# Reworking a minibinder against a FAS1-like dehydratase domain

The surface this binder covered centered on an exposed β-strand of the target, a FAS1-like dehydratase domain-containing protein from Eubacteriales. Acidic and basic side chains lay on and around that strand, and nearby helices and loops offered nonpolar patches.

Target sequence: MSDAAEITGKELASFTHTVERGKIREMALAIGDDNPLYSDPEYAGEQGYRDIIAPPTFGICIDLWSGLDFISLCRRLQLNLVKVLHGEQEYCYHGEIYPGDELKATCLLKNITDKGKMRVISLETRYYRTNELVLVARTTIIERK

Starting binder, 75 residues: NEDEDAAVLKLTFEYEENYEEFLKEGEPKIKLPRAKSEPLKKGQRQTGKAKVRFEKTDDGLVMYLEIELDEPEDN

Co-folded model of the target and the binder:
Amino acid sequence: MSDAAEITGKELASFTHTVERGKIREMALAIGDDNPLYSDPEYAGEQGYRDIIAPPTFGICIDLWSGLDFISLCRRLQLNLVKVLHGEQEYCYHGEIYPGDELKATCLLKNITDKGKMRVISLETRYYRTNELVLVARTTIIERK
Amino acid sequence: NEDEDAAVLKLTFEYEENYEEFLKEGEPKIKLPRAKSEPLKKGQRQTGKAKVRFEKTDDGLVMYLEIELDEPEDN
């Protein structure tokens, strides 16, 4: 049986996320982040950006409202949903995220580590603007036994 | 390595002990996170915590997500 080899290194999802200007502003306002870089294109232009930019916390918005559904992911990995926790989330930005960006994303299963009383599942989603890597999101899921 | 020049935000999620009871009740409404941020520069790393707790209200289940950010550091 090759279940471990079939799961490890496997592409779990492939999708496109379109960054909307309204979502950047809504996220910034919702968290009380009034930095003008997230809402005022003229101010952002004065700071050297071609438009407003997404805040570093925007990766959370992409994870929560993108095409990658946590329940579906857990089902594909055959995880016990009532035993699963979201452990860590890491966002590595290689460039700024702008309104109108179409980010093509692929999520891979990187590793499953059995630590006796729990399993640690590591995922990596890479977001490309055309051929440019813009964001790497790394997710750690913990399944208690 | 490709991450050395990235602007990195890393969050550790913390859950209250009774979270399993809430997860069985269905999809909660998410209460807005609280965070102020500055753009991270390439080569900077910032850590923080995402504190998760649940509350049953008259209007249904609510999930609170509160983000606490540490000071940024060089990678």
């Amino acid at each position: 049986m090759s279940d471990a080899a079939e799961i490890t290194g496997k592409e779990l999802a492939s999708f496109t996320h379109t960054v909307e200007r309204g979502k950047i502003r809504e996220m910034a306002l919702a968290i009380g982040d009034d930095n003008p870089l997230y809402s005022d294109p003229e101010y952002a232009g004065e700071q050297g950006y071609r438009d407003i930019i997404a805040p570093p916390t925007f990766g959370i918005c992409i994870d929560l409202w993108s095409g990658l559904d946590f329940i579906s992911l857990c089902r594909r990995l055959q995880l016990n949903l009532v035993k699963v926790l979201h452990g860590e989330q890491e966002y590595c930005y290689h460039g700024e995220i702008y309104p109108g960006d179409e980010l093509k994303a692929t999520c891979l299963l990187k590793n499953i580590t059995d630590k006796g009383k729990m399993r640690v599942i590591s995922l990596e989603t890479r977001y490309y603007r055309t051929n440019e890597l813009v964001l790497v999101a790394r997710t750690t899921i913990i399944e208690r036994k | 390595n490709e991450d050395e020049d990235a602007a990195v935000l890393k969050l550790t999620f913390e859950y209250e002990e009774n979270y399993e009871e809430f997860l069985k009740e269905g999809e909660p409404k998410i209460k807005l996170p609280r965070a102020k941020s500055e753009p991270l520069k390439k080569g900077q790393r910032q850590t923080g915590k995402a504190k998760v707790r649940f509350e049953k209200t008259d209007d249904g289940l609510v999930m609170y997500l509160e983000i606490e950010l540490d000071e940024p550091e060089d990678n």

The binder's first strand paired with the target's along G87 to Y93, its first helix lay near the target's L85, and a long loop crossed the target's Y38 and P56. A script chose the replacements, making each mutant from the best design so far, the parent sequence. Every structure and binding outcome here was computed, and none was measured.

## Y to R at position 19, R to N at 34, S to P at 37

Binder Y19, in the first helix, touched the target's L85 and hydrogen-bonded to R144. In the long loop, R34 grazed target I31, and S37 hydrogen-bonded to target D33 and Y38.

The likely effect was that binding got neither stronger nor weaker, and the parent sequence stayed. R19 and N34 made no lasting contact, while P37 rested on target P56 and T57. The lost hydrogen bonds may have been dispensable, or offset by that packing.

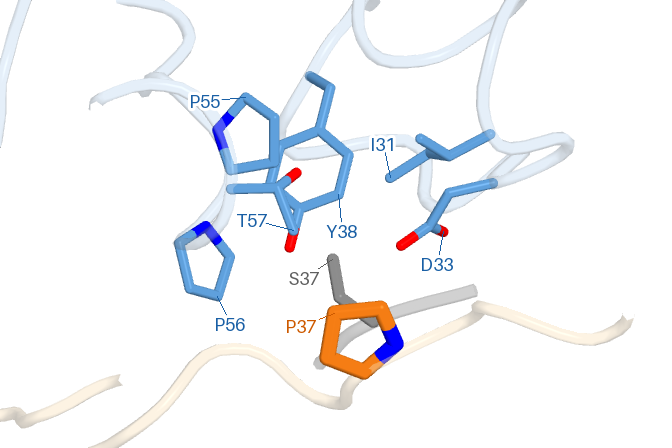
S to P at position 37 near target D33, Y38, P56 and T57, with the old side chain gray, the new one orange and target residues blue. Each close-up shows one of several predicted models, with close polar atoms joined by dashes; some don't hold up in repeat predictions, and the text doesn't count them.

## Y to S at position 15, E to A at 38, L to W at 40

Binder Y15, on the first strand, lay against the target's L85 and H86. In the loop, E38 hydrogen-bonded to target N35, and L40 covered target P56.

When it came to this mutant, predicted binding got worse, and it was dropped. W40 added contact with target Y93, but A38 lost its partner and S15 only brushed L85. Losing the tyrosine's broad ring was one plausible cost.

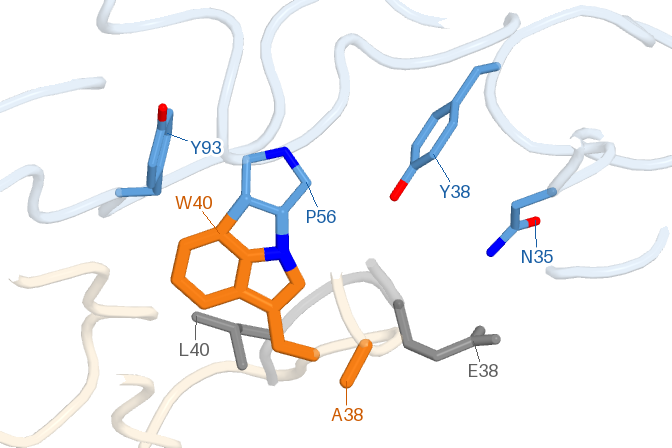
L to W at position 40 and E to A at 38, with target N35, Y38, P56 and Y93.

## L to D at position 9, E to L at 20, P to W at 39

On the pairing strand, binder L9 touched the target's T57. Helix residue E20 formed a salt bridge with target R144, and loop residue P39 nestled against target L37, Y38 and I53.

Our calculations indicated that these replacements strongly disfavored complex formation, and they were discarded. The binder could not be placed reliably, so no new contacts could be read. A buried charge, a missing salt bridge or an oversized ring could each have contributed.

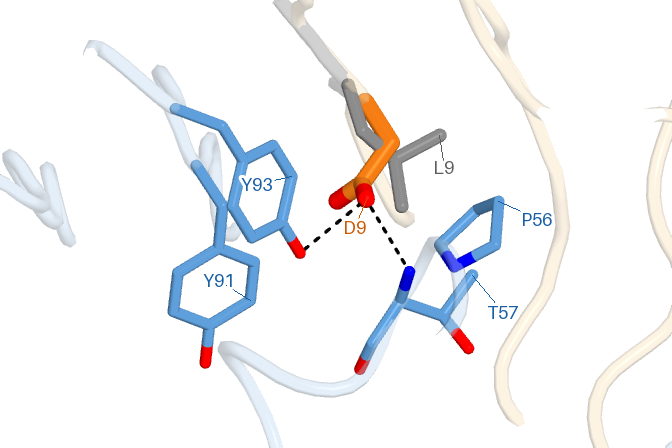
L to D at position 9, with target P56, T57, Y91 and Y93.

## K to D at position 10, Y to W at 19

Binder K10, on the first strand, formed a salt bridge with the target's E88. Y19 reached target L85 and R144.

Against the parent sequence, this pair was predicted to leave binding about unchanged, and it was not kept. D10 sat by the like charges of target E88 and E90, while W19 shifted onto target L81 and V84. Solvent may have softened the repulsion, or the tryptophan may have compensated.

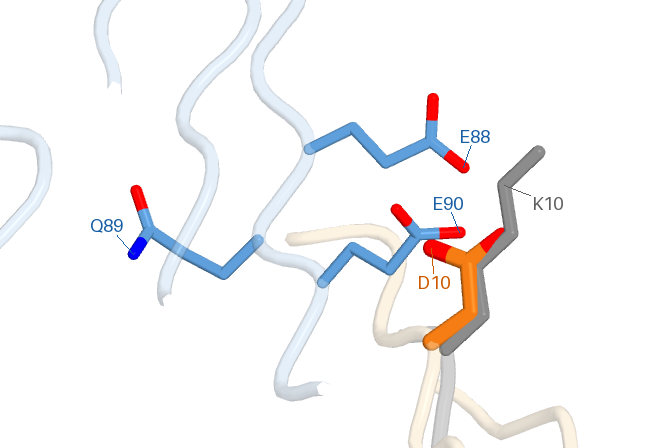
K to D at position 10, with target E88, Q89 and E90.

## D to N at position 5, F to K at 22

Neither binder D5, in the opening loop, nor F22, in the first helix, had a lasting hold on the target.

The likely effect was that binding got stronger, and this mutant became the parent sequence. N5 and K22 also stayed clear of the target, so contacts did not explain the gain.

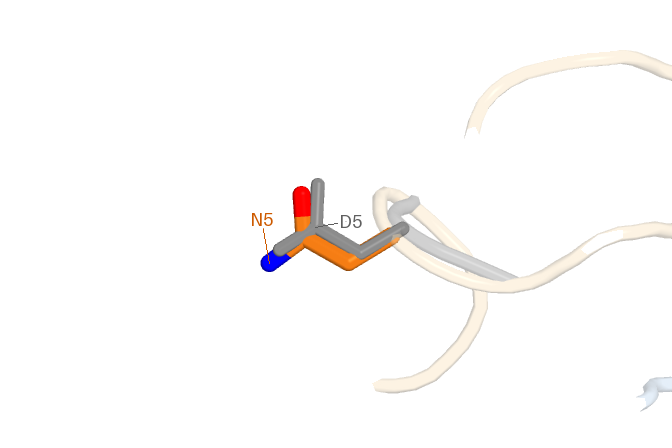
D to N at position 5, with no target residue near enough to draw.

## V to I at position 8, E to A at 20, L to D at 40

Binder V8, on the first strand, lay against the target's E90 and C92. E20 paired with target R144, and L40 covered target P56.

Here, modelled binding got much worse, and the mutant was set aside. I8 kept the valine's partners, but A20 lost the salt bridge and D40 scarcely reached P56. Either loss could have mattered, since aspartate is a poor match for a nonpolar proline ring.

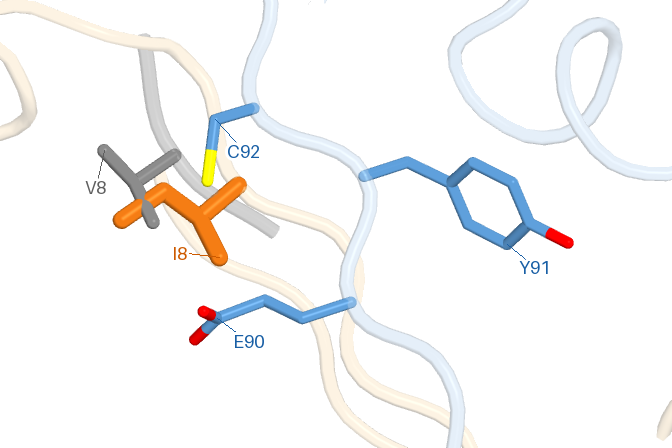
V to I at position 8, with target E90, Y91 and C92.

## E to L at position 27, R to D at 34, L to Y at 40

All three sat in binder loops. E27 touched the target's I71 and formed a salt bridge with R75, R34 skimmed target I31, and L40 rested on target P56.

Our calculations indicated that the set disfavored complex formation, so the parent sequence stood. L27 exchanged its bridge for contact with target L81, and D34 remained peripheral. Y40 spread across target I53, P56, Y93 and E96, yet this wider reach apparently could not rescue the combination.

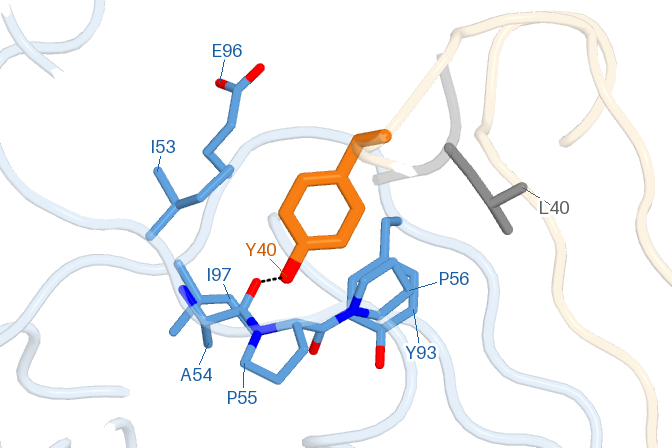
L to Y at position 40, with target I53, A54, P56, Y93 and E96.

## L to F at position 23, R to E at 45

Binder L23, in the first helix, grazed the target's L81 and V82. R45, on the third strand, formed a salt bridge with target E90.

This pair was predicted to make a much poorer binder and was rejected. F23 only brushed L81, E45 lost touch with the target, and binder E2 and K10 lost salt bridges too. Reversing a charge beside an acidic patch was a plausible cause, though phenylalanine might also have disturbed the helix.

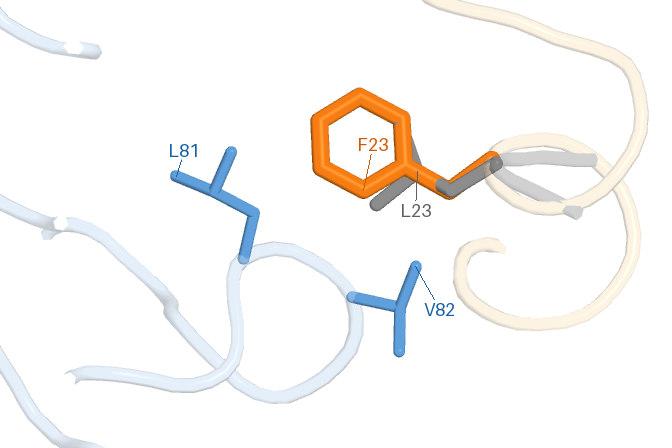
L to F at position 23, with target L81 and V82.

## L to M at position 9, F to L at 13

On the pairing strand, binder L9 touched the target's P56 and T57, and F13 lay across target H86, E88 and Q89.

The likely effect was that binding got weaker, and neither replacement was kept. Both retained their backbone hydrogen bonds, but M9 traded T57 for target Y91, and L13 touched only G87 and Q89. Side-chain shape seemed to matter beyond simply being nonpolar.

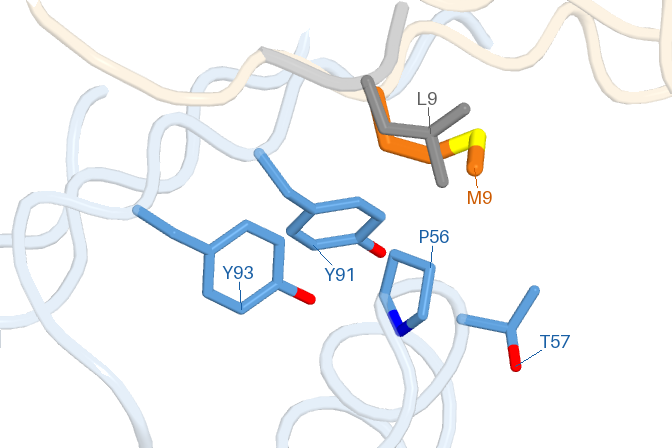
L to M at position 9, with target P56, T57, Y91 and Y93.

## L to Q at position 9, Y to S at 15

Binder L9 sat against the target's P56 and T57, and Y15 against target L85 and H86.

With these replacements, predicted binding got worse, and the parent sequence remained. Q9 kept just its backbone pairing with target Y91, and S15 fell out of contact. The polar substitutes probably left both patches poorly covered.

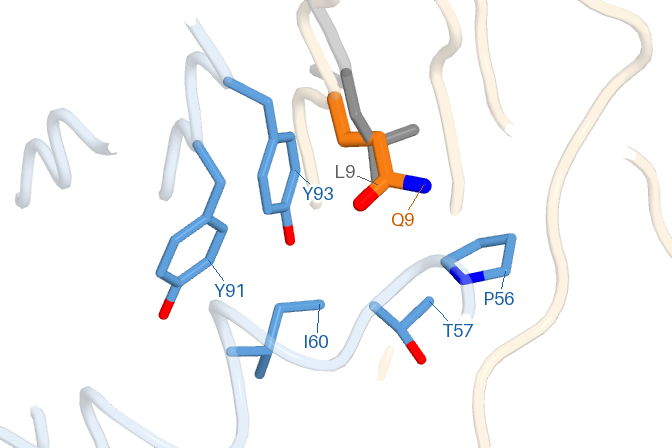
L to Q at position 9, with target P56, T57, I60, Y91 and Y93.

## P to V at position 33, M to Q at 63, E to D at 66

Binder P33, in the long loop, touched the target's I60. M63 and E66, on the fourth strand, had no persistent target partner.

Our calculations indicated that the trio favored complex formation, and it was carried forward. V33 grazed target A30 and I31, Q63 grazed target I71, and D66 stayed clear. Such faint contacts explained little, though removing the proline might have let the loop settle differently.

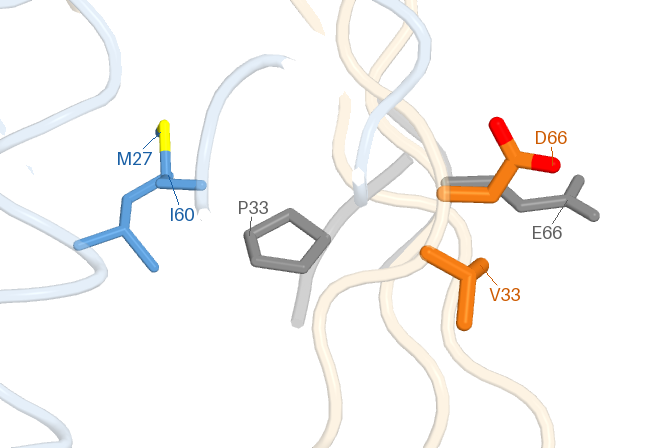
P to V at position 33 and E to D at 66, with target M27 and I60.

## V to I at position 8, Y to R at 15

On the first strand, binder V8 touched the target's E90 and C92. Y15 touched target L85 and hydrogen-bonded to the H86 backbone.

The mutant was predicted to be a poorer binder than the parent sequence and was dropped. I8 preserved the valine's contacts, whereas R15 merely skimmed target V84. Together with the serine mutants, this suggested that the tyrosine mattered, although isoleucine could not be cleared.

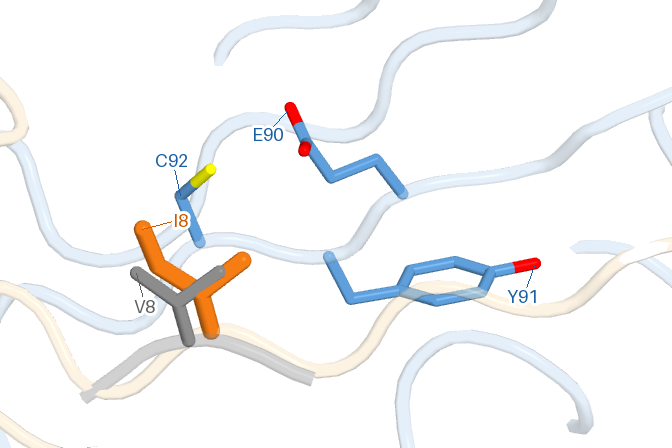
V to I at position 8, beside target E90, Y91 and C92.

## T to E at position 12, S to A at 37, T to D at 47

Binder T12, on the first strand, brushed the target's G87 and E88. Loop residue S37 hydrogen-bonded to target D33 and Y38, and T47, on the third strand, had no lasting partner.

The likely effect was that binding got stronger, giving a new parent sequence. A37 held D33 and Y38 through its backbone, and binder A35 gained a backbone hydrogen bond to target T57. D47 stayed clear, and E12 sat near the like-charged E88. A better-seated loop may have helped, but no replacement was tested alone.

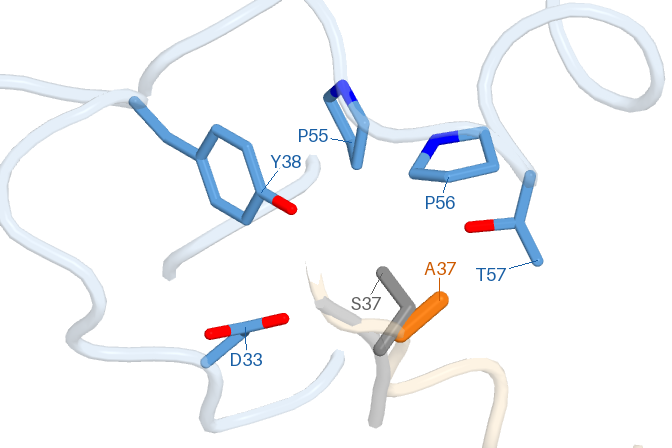
S to A at position 37, with target D33, Y38, P55, P56 and T57.

## L to F at position 9, F to A at 13, L to K at 23

Binder L9 touched the target's P56, T57 and Y91, F13 spanned target H86 to Q89, and L23 grazed target L81 and V82.

For this mutant, computed binding got far worse, and it was discarded. F9 kept the leucine's partners, and K23 hydrogen-bonded to the backbone of target L81 and V84. A13 retained only its backbone pairing, making the missing ring a likely contributor.

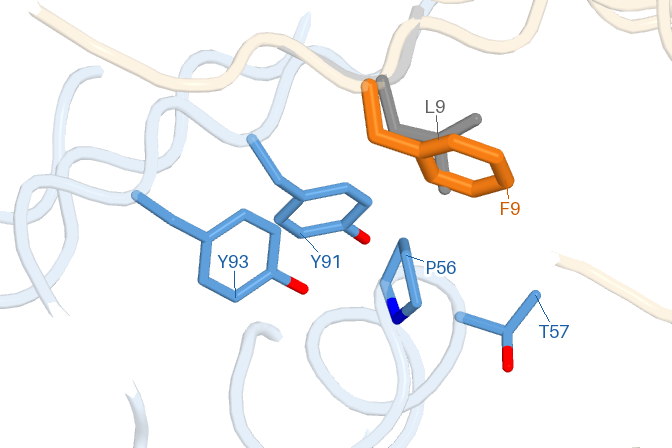
L to F at position 9, with target P56, T57, Y91 and Y93.

## V to L at position 8, E to Y at 12

On the pairing strand, binder V8 lay against the target's E90 and C92, and E12 sat near target E88.

Our calculations indicated that the pair was roughly neutral toward complex formation, so the parent sequence stayed. L8 kept the same partners, and Y12 leaned on E88, while binder R45 lost its salt bridge to E90. The like-charge pairing at position 12 had perhaps cost little.

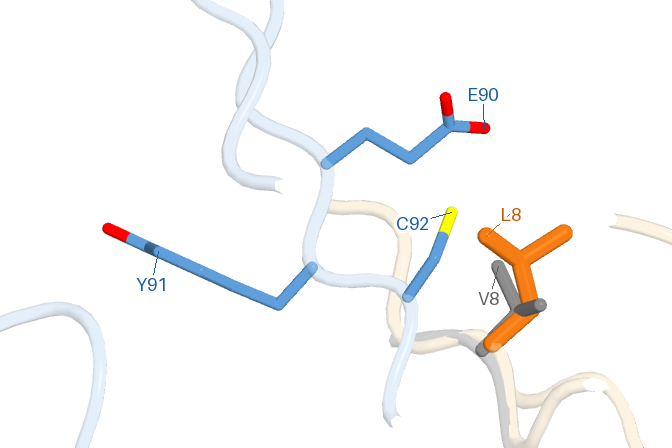
V to L at position 8, with target E90, Y91 and C92.

## A to V at position 7, L to Y at 32, K to H at 36

Binder A7 paired backbones with the target's Y93. L32, on the second strand, touched target I60, and loop residue K36 touched target D33.

These replacements were predicted to leave a much poorer binder and were not kept. V7 and H36 preserved their partners, and Y32 added target L64 and a hydrogen bond to the I60 backbone. Binder A6, L9 and K10 lost contacts, so extra bulk may have nudged the pairing strand.

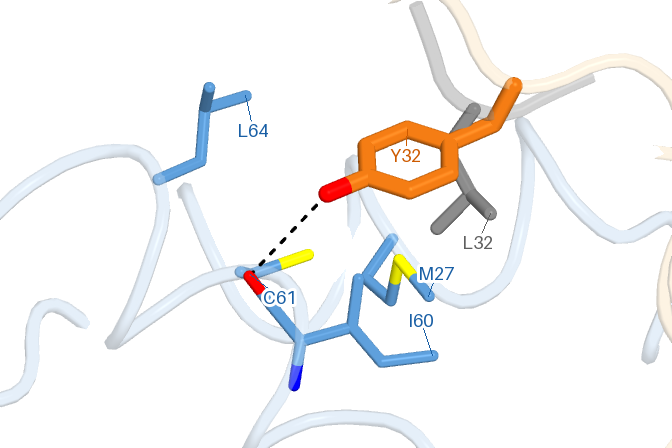
L to Y at position 32, with target M27, I60, C61 and L64.

## The resulting design

The best design overall combined the replacements kept at positions 5 and 22, at 33, 63 and 66, and at 12, 37 and 47. It was predicted to bind far better than the start, with a confidently modelled interface.

Final binder: NEDENAAVLKLEFEYEENYEEKLKEGEPKIKLVRAKAEPLKKGQRQDGKAKVRFEKTDDGLVQYLDIELDEPEDN

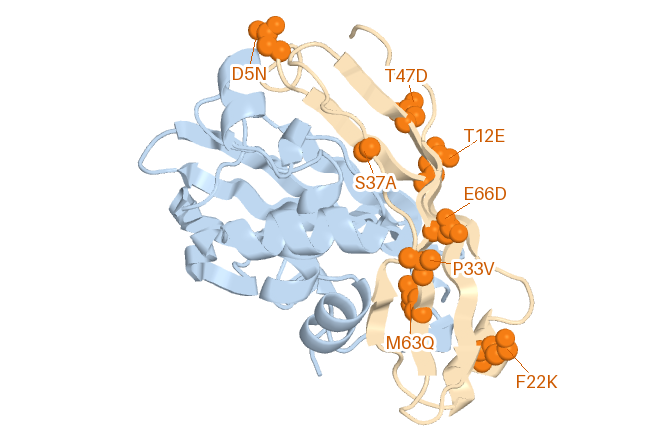
The whole final complex, with the target pale blue, the binder pale orange and side chains that differ from the start as orange spheres.

## What this target wants

The predictions favored a binder strand paired with the target's G87 to Y93, carrying leucine at position 9 against P56, T57 and Y91, phenylalanine at 13 over H86 to Q89, and tyrosine at 15 beside L85. In the loop, they favored a small residue at 37, proline at 39 and leucine at 40 over target P56. Around the rim, they favored keeping binder E20, E27 and R45 opposite target R144, R75 and E90. Binder positions 10, 12 and 19 appeared more forgiving.

Because replacements always came in groups, each preference remains an inference. The modelled results argued against polar residues at binder positions 9 and 40, shrinking the rings at 13 and 15, disturbing L23, and adding bulk at 32 or 40 merely to touch more of the target.